Substitutions in an antibody Fv against a DUF427 domain-containing protein

A lysine at the end of a short helix marks this site on a bacterial DUF427 domain-containing protein, and both chains of the starting antibody Fv reach it. All structures and binding outcomes here are computed, not measured.

Target sequence: MRASVKGSVVADSNDVIACAGYQYFPTRDVRTEWLEKTARTPDDLKCPHGVQFYDVIIDGDRYARAAWQYEAPLPAMQATAERFGFWRDVEVKP

Starting Fv: VH: EVQLVESGGGLVQPGRSLRLSCTASGFTFSDYYMSWVRQAPGKGLEWVAEIYIKYYDYHTEYAESVKGRFTISRDDSKSIVYLQMNSLRTEDTALYYCTRIYSVFLPEDERWYYLMDVWGKGTTVTVSS VL: DIQMTQSPSSVSASVGDRVTITCRASQSISKSLNWYQQKPGKAPKLLIYAASNLQSGVPSRFSGSGSGTDFTLTISSLQPEDFASYFCQQDFSSVYTFGGGTKVEME

This is the structural model for those sequences.
Amino acid sequence: MRASVKGSVVADSNDVIACAGYQYFPTRDVRTEWLEKTARTPDDLKCPHGVQFYDVIIDGDRYARAAWQYEAPLPAMQATAERFGFWRDVEVKP
Amino acid sequence: EVQLVESGGGLVQPGRSLRLSCTASGFTFSDYYMSWVRQAPGKGLEWVAEIYIKYYDYHTEYAESVKGRFTISRDDSKSIVYLQMNSLRTEDTALYYCTRIYSVFLPEDERWYYLMDVWGKGTTVTVSS
Amino acid sequence: DIQMTQSPSSVSASVGDRVTITCRASQSISKSLNWYQQKPGKAPKLLIYAASNLQSGVPSRFSGSGSGTDFTLTISSLQPEDFASYFCQQDFSSVYTFGGGTKVEME
């Protein structure tokens, strides 16, 4: 499973977990040097699982809030602990 | 069975203080945001305050009408949410409901929604000279 | 604060009637609108969340629609147990507000 933006691979893993319609990549398989935490918004506080969004930054190009991690997952999302989800500008493909 | 039971209401004079309690049972209390809603006699519903979970450092929000006078707090070890009401006014006279906030994510909207899915029976506060 | 204007304030109806209640927000709230039913002497009960989603156990004669600023609750065929007050409430802001309510009463 690969997560990429315009040909640049931000994550590549055979240890991906599917949960609630998204693919969750283990941190070890993610280019975390390309991720920058965003400030939490009032909408982010609506998430009871402690969502933290990240910008994906590649060669100065910023892809806003295109990755996330649940920092305090409740039981329903526990399997996603310490993993990254990707959406928006980041394409997730086998 | 999921239950919320409010207590601590009564008759008080303007300018005095009162503390309401809400005891929760039948669910994992520490996982849920909690709120208070009031209803003056013969009137509509007015949201009063909300308290978040421990992960968000028990963040609180207040209606403008009570800000600076009321304080919401919780004790997760006892499964109780409190409403401390200071400097009470006659317009604070109401039936006070405790509510549980359920958060739901709808993928088609890419949004979280908050809804008050469990209500207590309420406790009456009367502020009168 | 986001103000919620609900209309009508009351409606007289008979069993079998179609009843429509409207709620308007002072700004766009997307679909962040809930509907509650309150029978006399009882606590409110959630009917609809996110504008159009029926809460579990709510009869299918209840429906909600709308997005942005204008929202509608419809009871397709009023039943005796539907004589109650109905409230909309926005959850778009961290400061929630309710509409003024609509009392549905027997004609």

Numbering is sequential along each chain, and binder residues are labelled VH or VL. The lysine is target K46. Each candidate is made from, and compared with, the best design so far, called the incumbent.

Problem: What does VH Y55R + S103K do?

Solution: It is predicted to bind far worse. In CDR-H2, VH Y55 hydrogen-bonds to target R40 and E71, while VH S103 in CDR-H3 touches target P48. The candidate cannot be placed reliably. Repulsion from target R40 is plausible, but either substitution could be responsible.

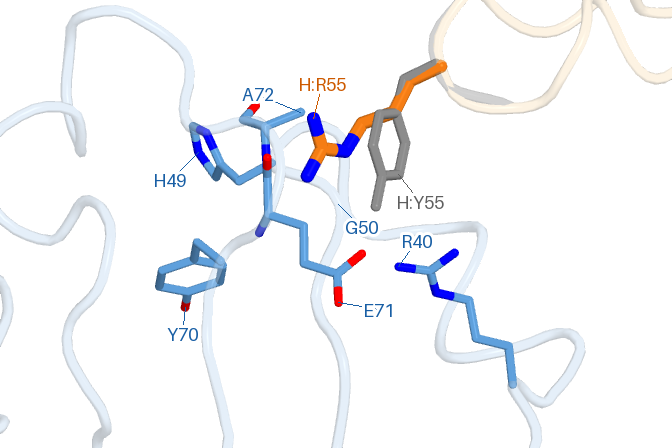
VH Y55R is overlaid on the incumbent's pose, with the old side chain gray, the new one orange, and target residues including R40 and E71 blue. In every panel, a dashed line is a polar contact in that particular model; the description keeps to bonds found in a majority of the models.

Problem: How does VH Y52W fare?

Solution: The predicted effect is strongly negative. VH Y52 in CDR-H2 rests against target L45 in the helix. Tryptophan yields no dependable pose, perhaps because its larger ring does not fit.

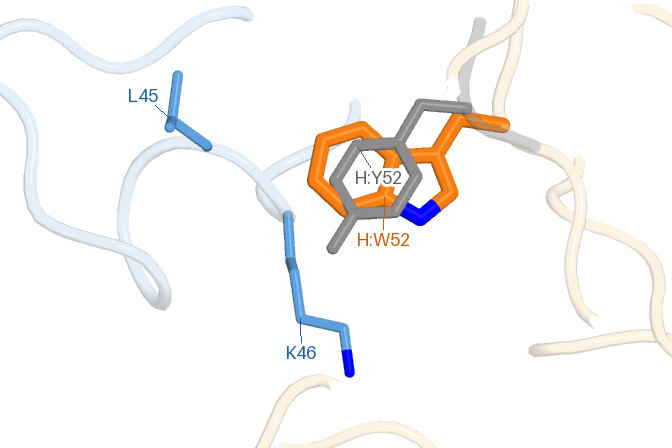
VH Y52W is shown beside target L45 and K46.

Problem: What follows from VH W112N?

Solution: It is expected to reduce affinity greatly. VH W112 in CDR-H3 lies across target K46, C47, P48 and H49. Small, polar asparagine probably cannot cover that surface, and the modelled complex becomes uncertain.

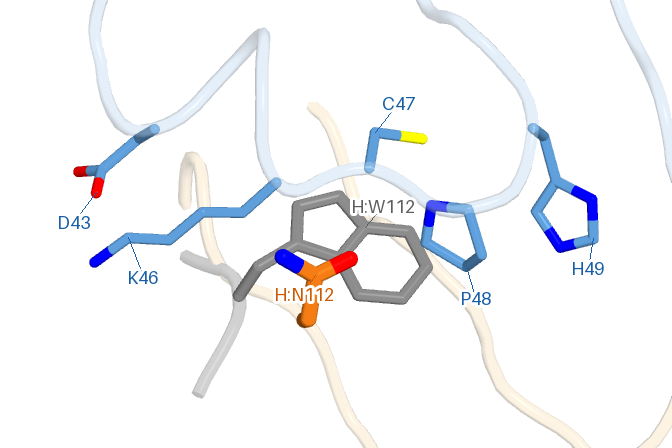
VH W112N appears with target K46 through H49.

Problem: How does VH Y33V compare?

Solution: It is predicted to bind much worse. VH Y33 in CDR-H1 hydrogen-bonds to the backbone of target L45. Valine lacks both the reach and the hydroxyl, which may explain why no clear pose emerges.

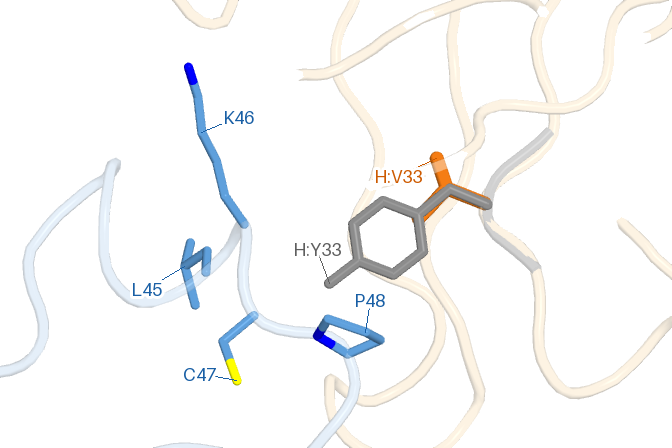
VH Y33V is overlaid on the incumbent's pose near target L45 through P48.

Problem: What happens with VH I53L + P107F?

Solution: The predicted effect is positive, and this becomes the incumbent. VH L53 touches target P48 as isoleucine does. In CDR-H3, VH P107 has no lasting contact, whereas phenylalanine reaches target A20, G21 and Y22. Elsewhere, VH Y33 gains hydrogen bonds to the backbone of target K46 and C47, while VH W112 loses target K46 and VH Y114 loses its bond to target L45. The added aromatic surface may help, though neither substitution is tested alone.

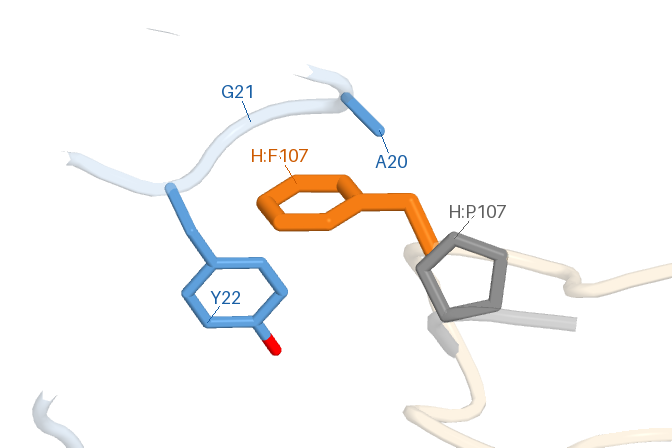
VH P107F is shown with target A20, G21 and Y22.

Problem: What is the effect of VH Y52D + F105L?

Solution: A large reduction in affinity is expected. VH Y52 leans on target L45, and VH F105 in CDR-H3 grazes target Y22. A charge beside leucine may be costly, but with paired substitutions and no trustworthy pose, the cause stays open.

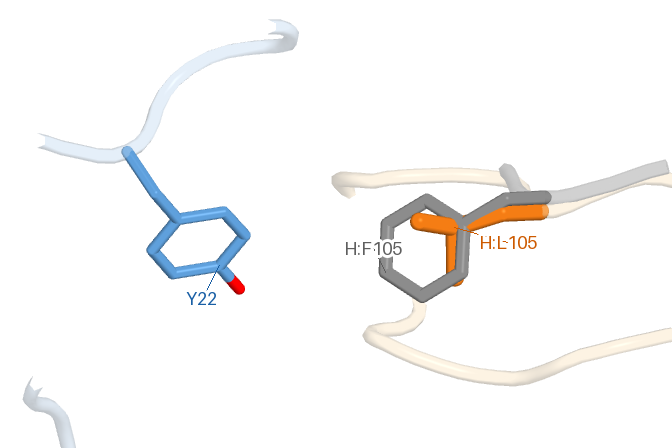
VH F105L is overlaid on the incumbent's pose near target Y22.

Problem: How does VH Y55R + F107M fare?

Solution: It is predicted to bind far worse, and its placement is uncertain. It removes the VH Y55 ring from target R40 and E71, and the VH F107 ring from target A20 through Y22. Flexible chains may replace flat rings poorly at either spot.

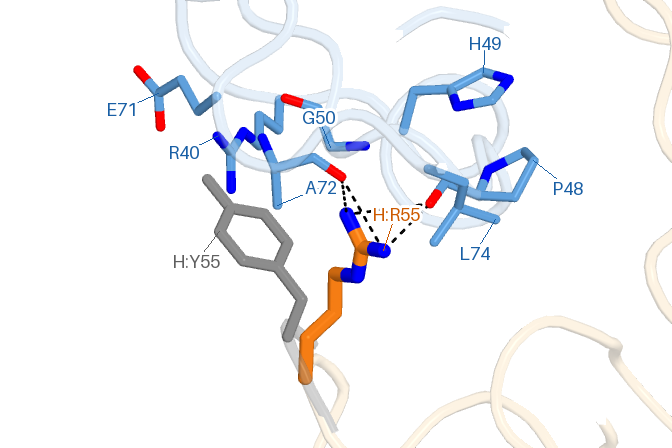
VH Y55R appears among target R40, G50, E71 and A72.

Problem: What does VH L106I + R111Q do?

Solution: It is expected to enhance affinity, and both substitutions carry forward. Neither CDR-H3 position holds a target contact before or after. VH Y33 gains packing against target L45 and VH Y114 regains its bond there, while VH Y56 and VL S93 lose hydrogen bonds to target G50 and K46, respectively. These shifts do not clearly explain the gain, which may reflect loop shape.

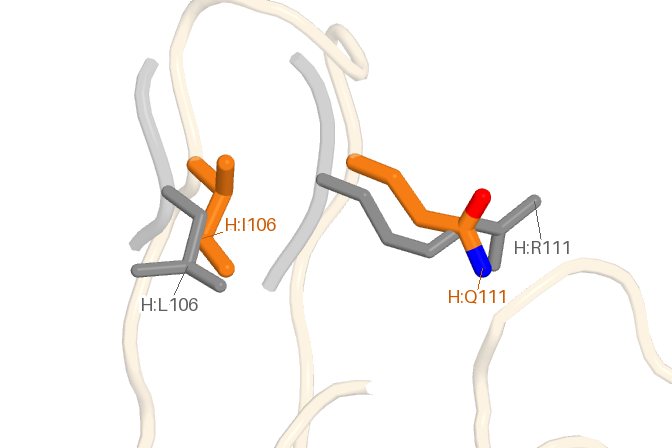
VH L106I + R111Q is shown with no target residue close enough to draw.

Problem: How does VH F105I compare?

Solution: The predicted effect is negative. VH F105 now sits against target Y22, and isoleucine loses that contact. VH Y56 gains a bond to the target G50 backbone and VH F107 picks up target A20, but these apparently do not repay the lost aromatic packing.

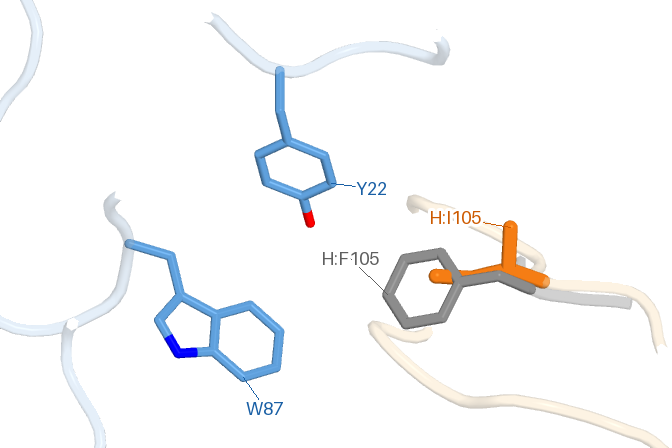
VH F105I is shown near target Y22 and W87.

Problem: What follows from VH D31L + Y56D?

Solution: It is predicted to bind much worse, with no reliable pose. VH D31 in CDR-H1 touches target L74. VH Y56 in CDR-H2 lies against target R40 and L45 and hydrogen-bonds to the backbone of target D44 and C47. Aspartate is probably too short to do the same, though both substitutions may contribute.

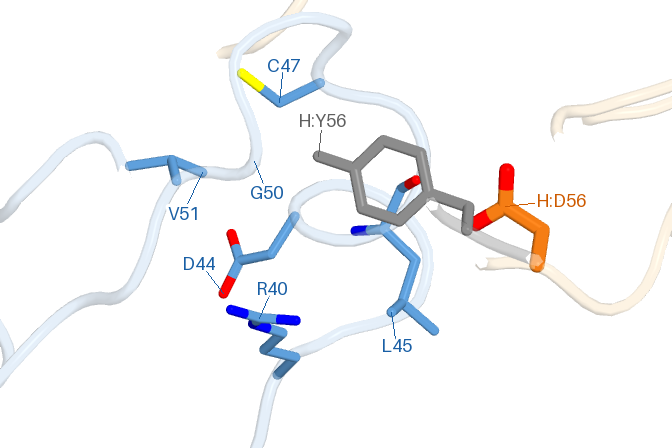
VH Y56D appears with target R40, D44, L45 and C47.

Problem: What happens with VH Y55K + F105I?

Solution: The predicted effect is strongly negative, and the new contacts cannot be assigned. VH F105I alone loses target Y22 at a smaller cost. The extra penalty suggests that lysine cannot replace the packing and hydrogen bonds of VH Y55 around target E71.

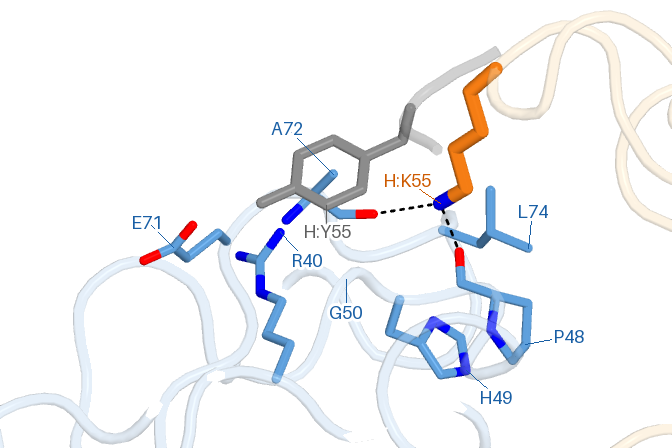
VH Y55K is shown among target R40, G50, E71 and A72.

Problem: What is the effect of VH L53I + Y114S?

Solution: Predicted binding is about the same, so the incumbent stays. Either side chain at VH 53 meets target P48. In CDR-H3, VH Y114 bonds to the target L45 backbone and rests on target K46, whereas serine only brushes the lysine. This tyrosine seems dispensable, unless the substitutions offset each other.

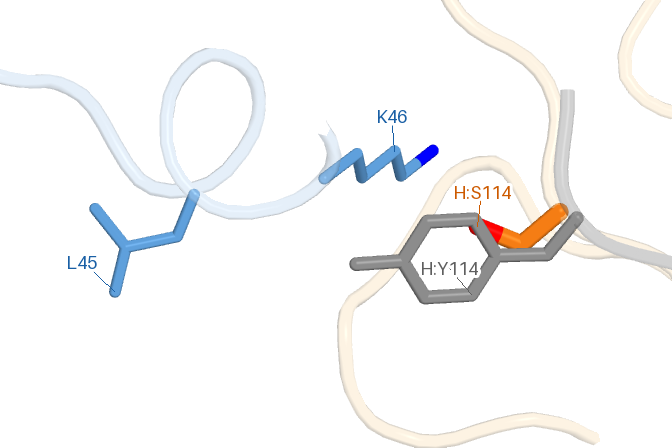
VH Y114S appears beside target L45 and K46.

Problem: How does VH Y114Q fare?

Solution: It is predicted to bind better and becomes the incumbent. Glutamine stays against target K46 but gives up the hydrogen bond to the target L45 backbone. A slimmer polar side chain may suit the lysine's surroundings, although the contacts alone do not explain the gain.

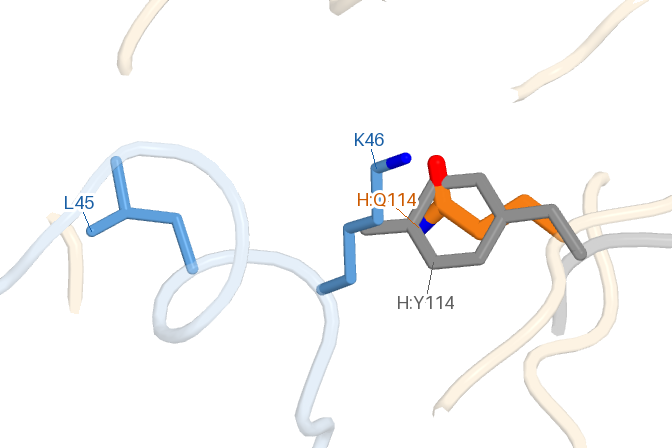
VH Y114Q appears beside target L45 and K46.

Problem: What does VH Y33K + F107E do?

Solution: It is expected to reduce affinity. VH Y33 bonds to the backbone of target L45, K46 and C47 and touches target P48, while lysine holds no contact. At VH 107, glutamate meets target G21 instead of Y22. Hydrogen bonds to target K46 disappear from VH S103 and VL D91, though one forms from VH Q114. Losing either ring could account for the decline.

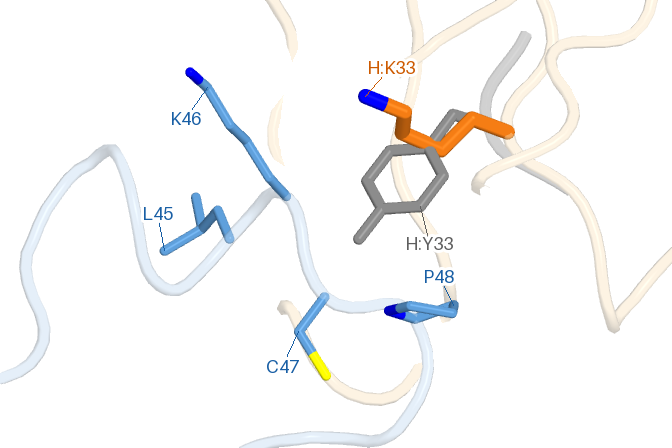
VH Y33K is shown with target L45 through P48.

Problem: How does VH Y33E + VL S93Y compare?

Solution: It is predicted to bind far worse. Glutamate merely skims target L45, losing the bonds of VH Y33 to the target backbone. In CDR-L3, the faint contact of VL S93 with target K46 also goes. The VH loss looks more important, since a carboxylate cannot donate hydrogen bonds to backbone carbonyls, but it is not isolated.

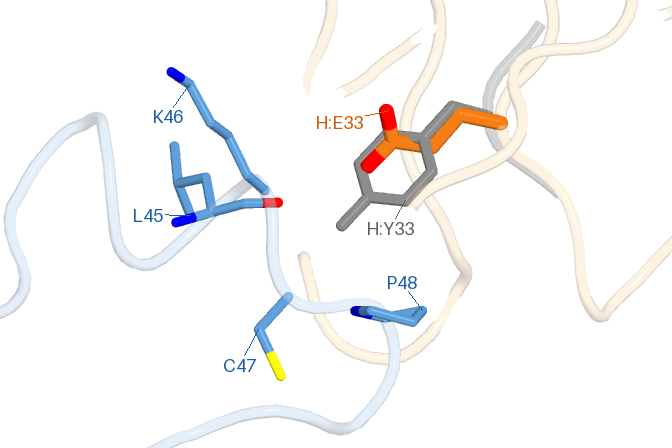
VH Y33E is shown with target L45 through P48.

The best design overall carries VH I53L + L106I + P107F + R111Q + Y114Q. It is predicted to bind far better than the start, with a confidently modelled interface.

Its sequence: VH: EVQLVESGGGLVQPGRSLRLSCTASGFTFSDYYMSWVRQAPGKGLEWVAEIYLKYYDYHTEYAESVKGRFTISRDDSKSIVYLQMNSLRTEDTALYYCTRIYSVFIFEDEQWYQLMDVWGKGTTVTVSS VL: DIQMTQSPSSVSASVGDRVTITCRASQSISKSLNWYQQKPGKAPKLLIYAASNLQSGVPSRFSGSGSGTDFTLTISSLQPEDFASYFCQQDFSSVYTFGGGTKVEME

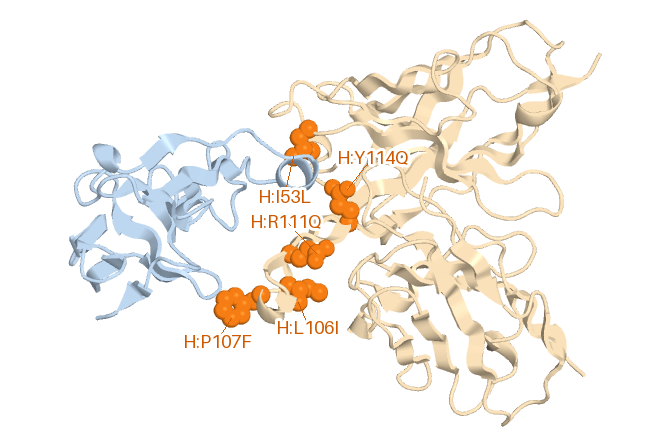
The whole complex shows the target in pale blue and the binder in pale orange, with side chains that differ from the start as orange spheres.

Against this target, the predictions favor aromatic side chains around target L45 through H49: tyrosine at VH 33 for bonds to the backbone, tyrosine at VH 52 against the leucine, and tryptophan at VH 112 for broad coverage. Paired substitutions also support tyrosines at VH 55 and 56, near target R40. Phenylalanine is favored at VH 105 and probably at VH 107, near target Y22.

Beside target K46, which the backbones of VL D91 and F92 also hold, glutamine is preferred to tyrosine at VH 114. Leucine or isoleucine appears acceptable at VH 53, and VH I106 and Q111 are favored as a pair. The predictions argue against enlarging VH 52, shrinking VH 33 or 112, and trading the CDR-H1 and CDR-H2 contact tyrosines for charged residues, even where the target offers charges nearby.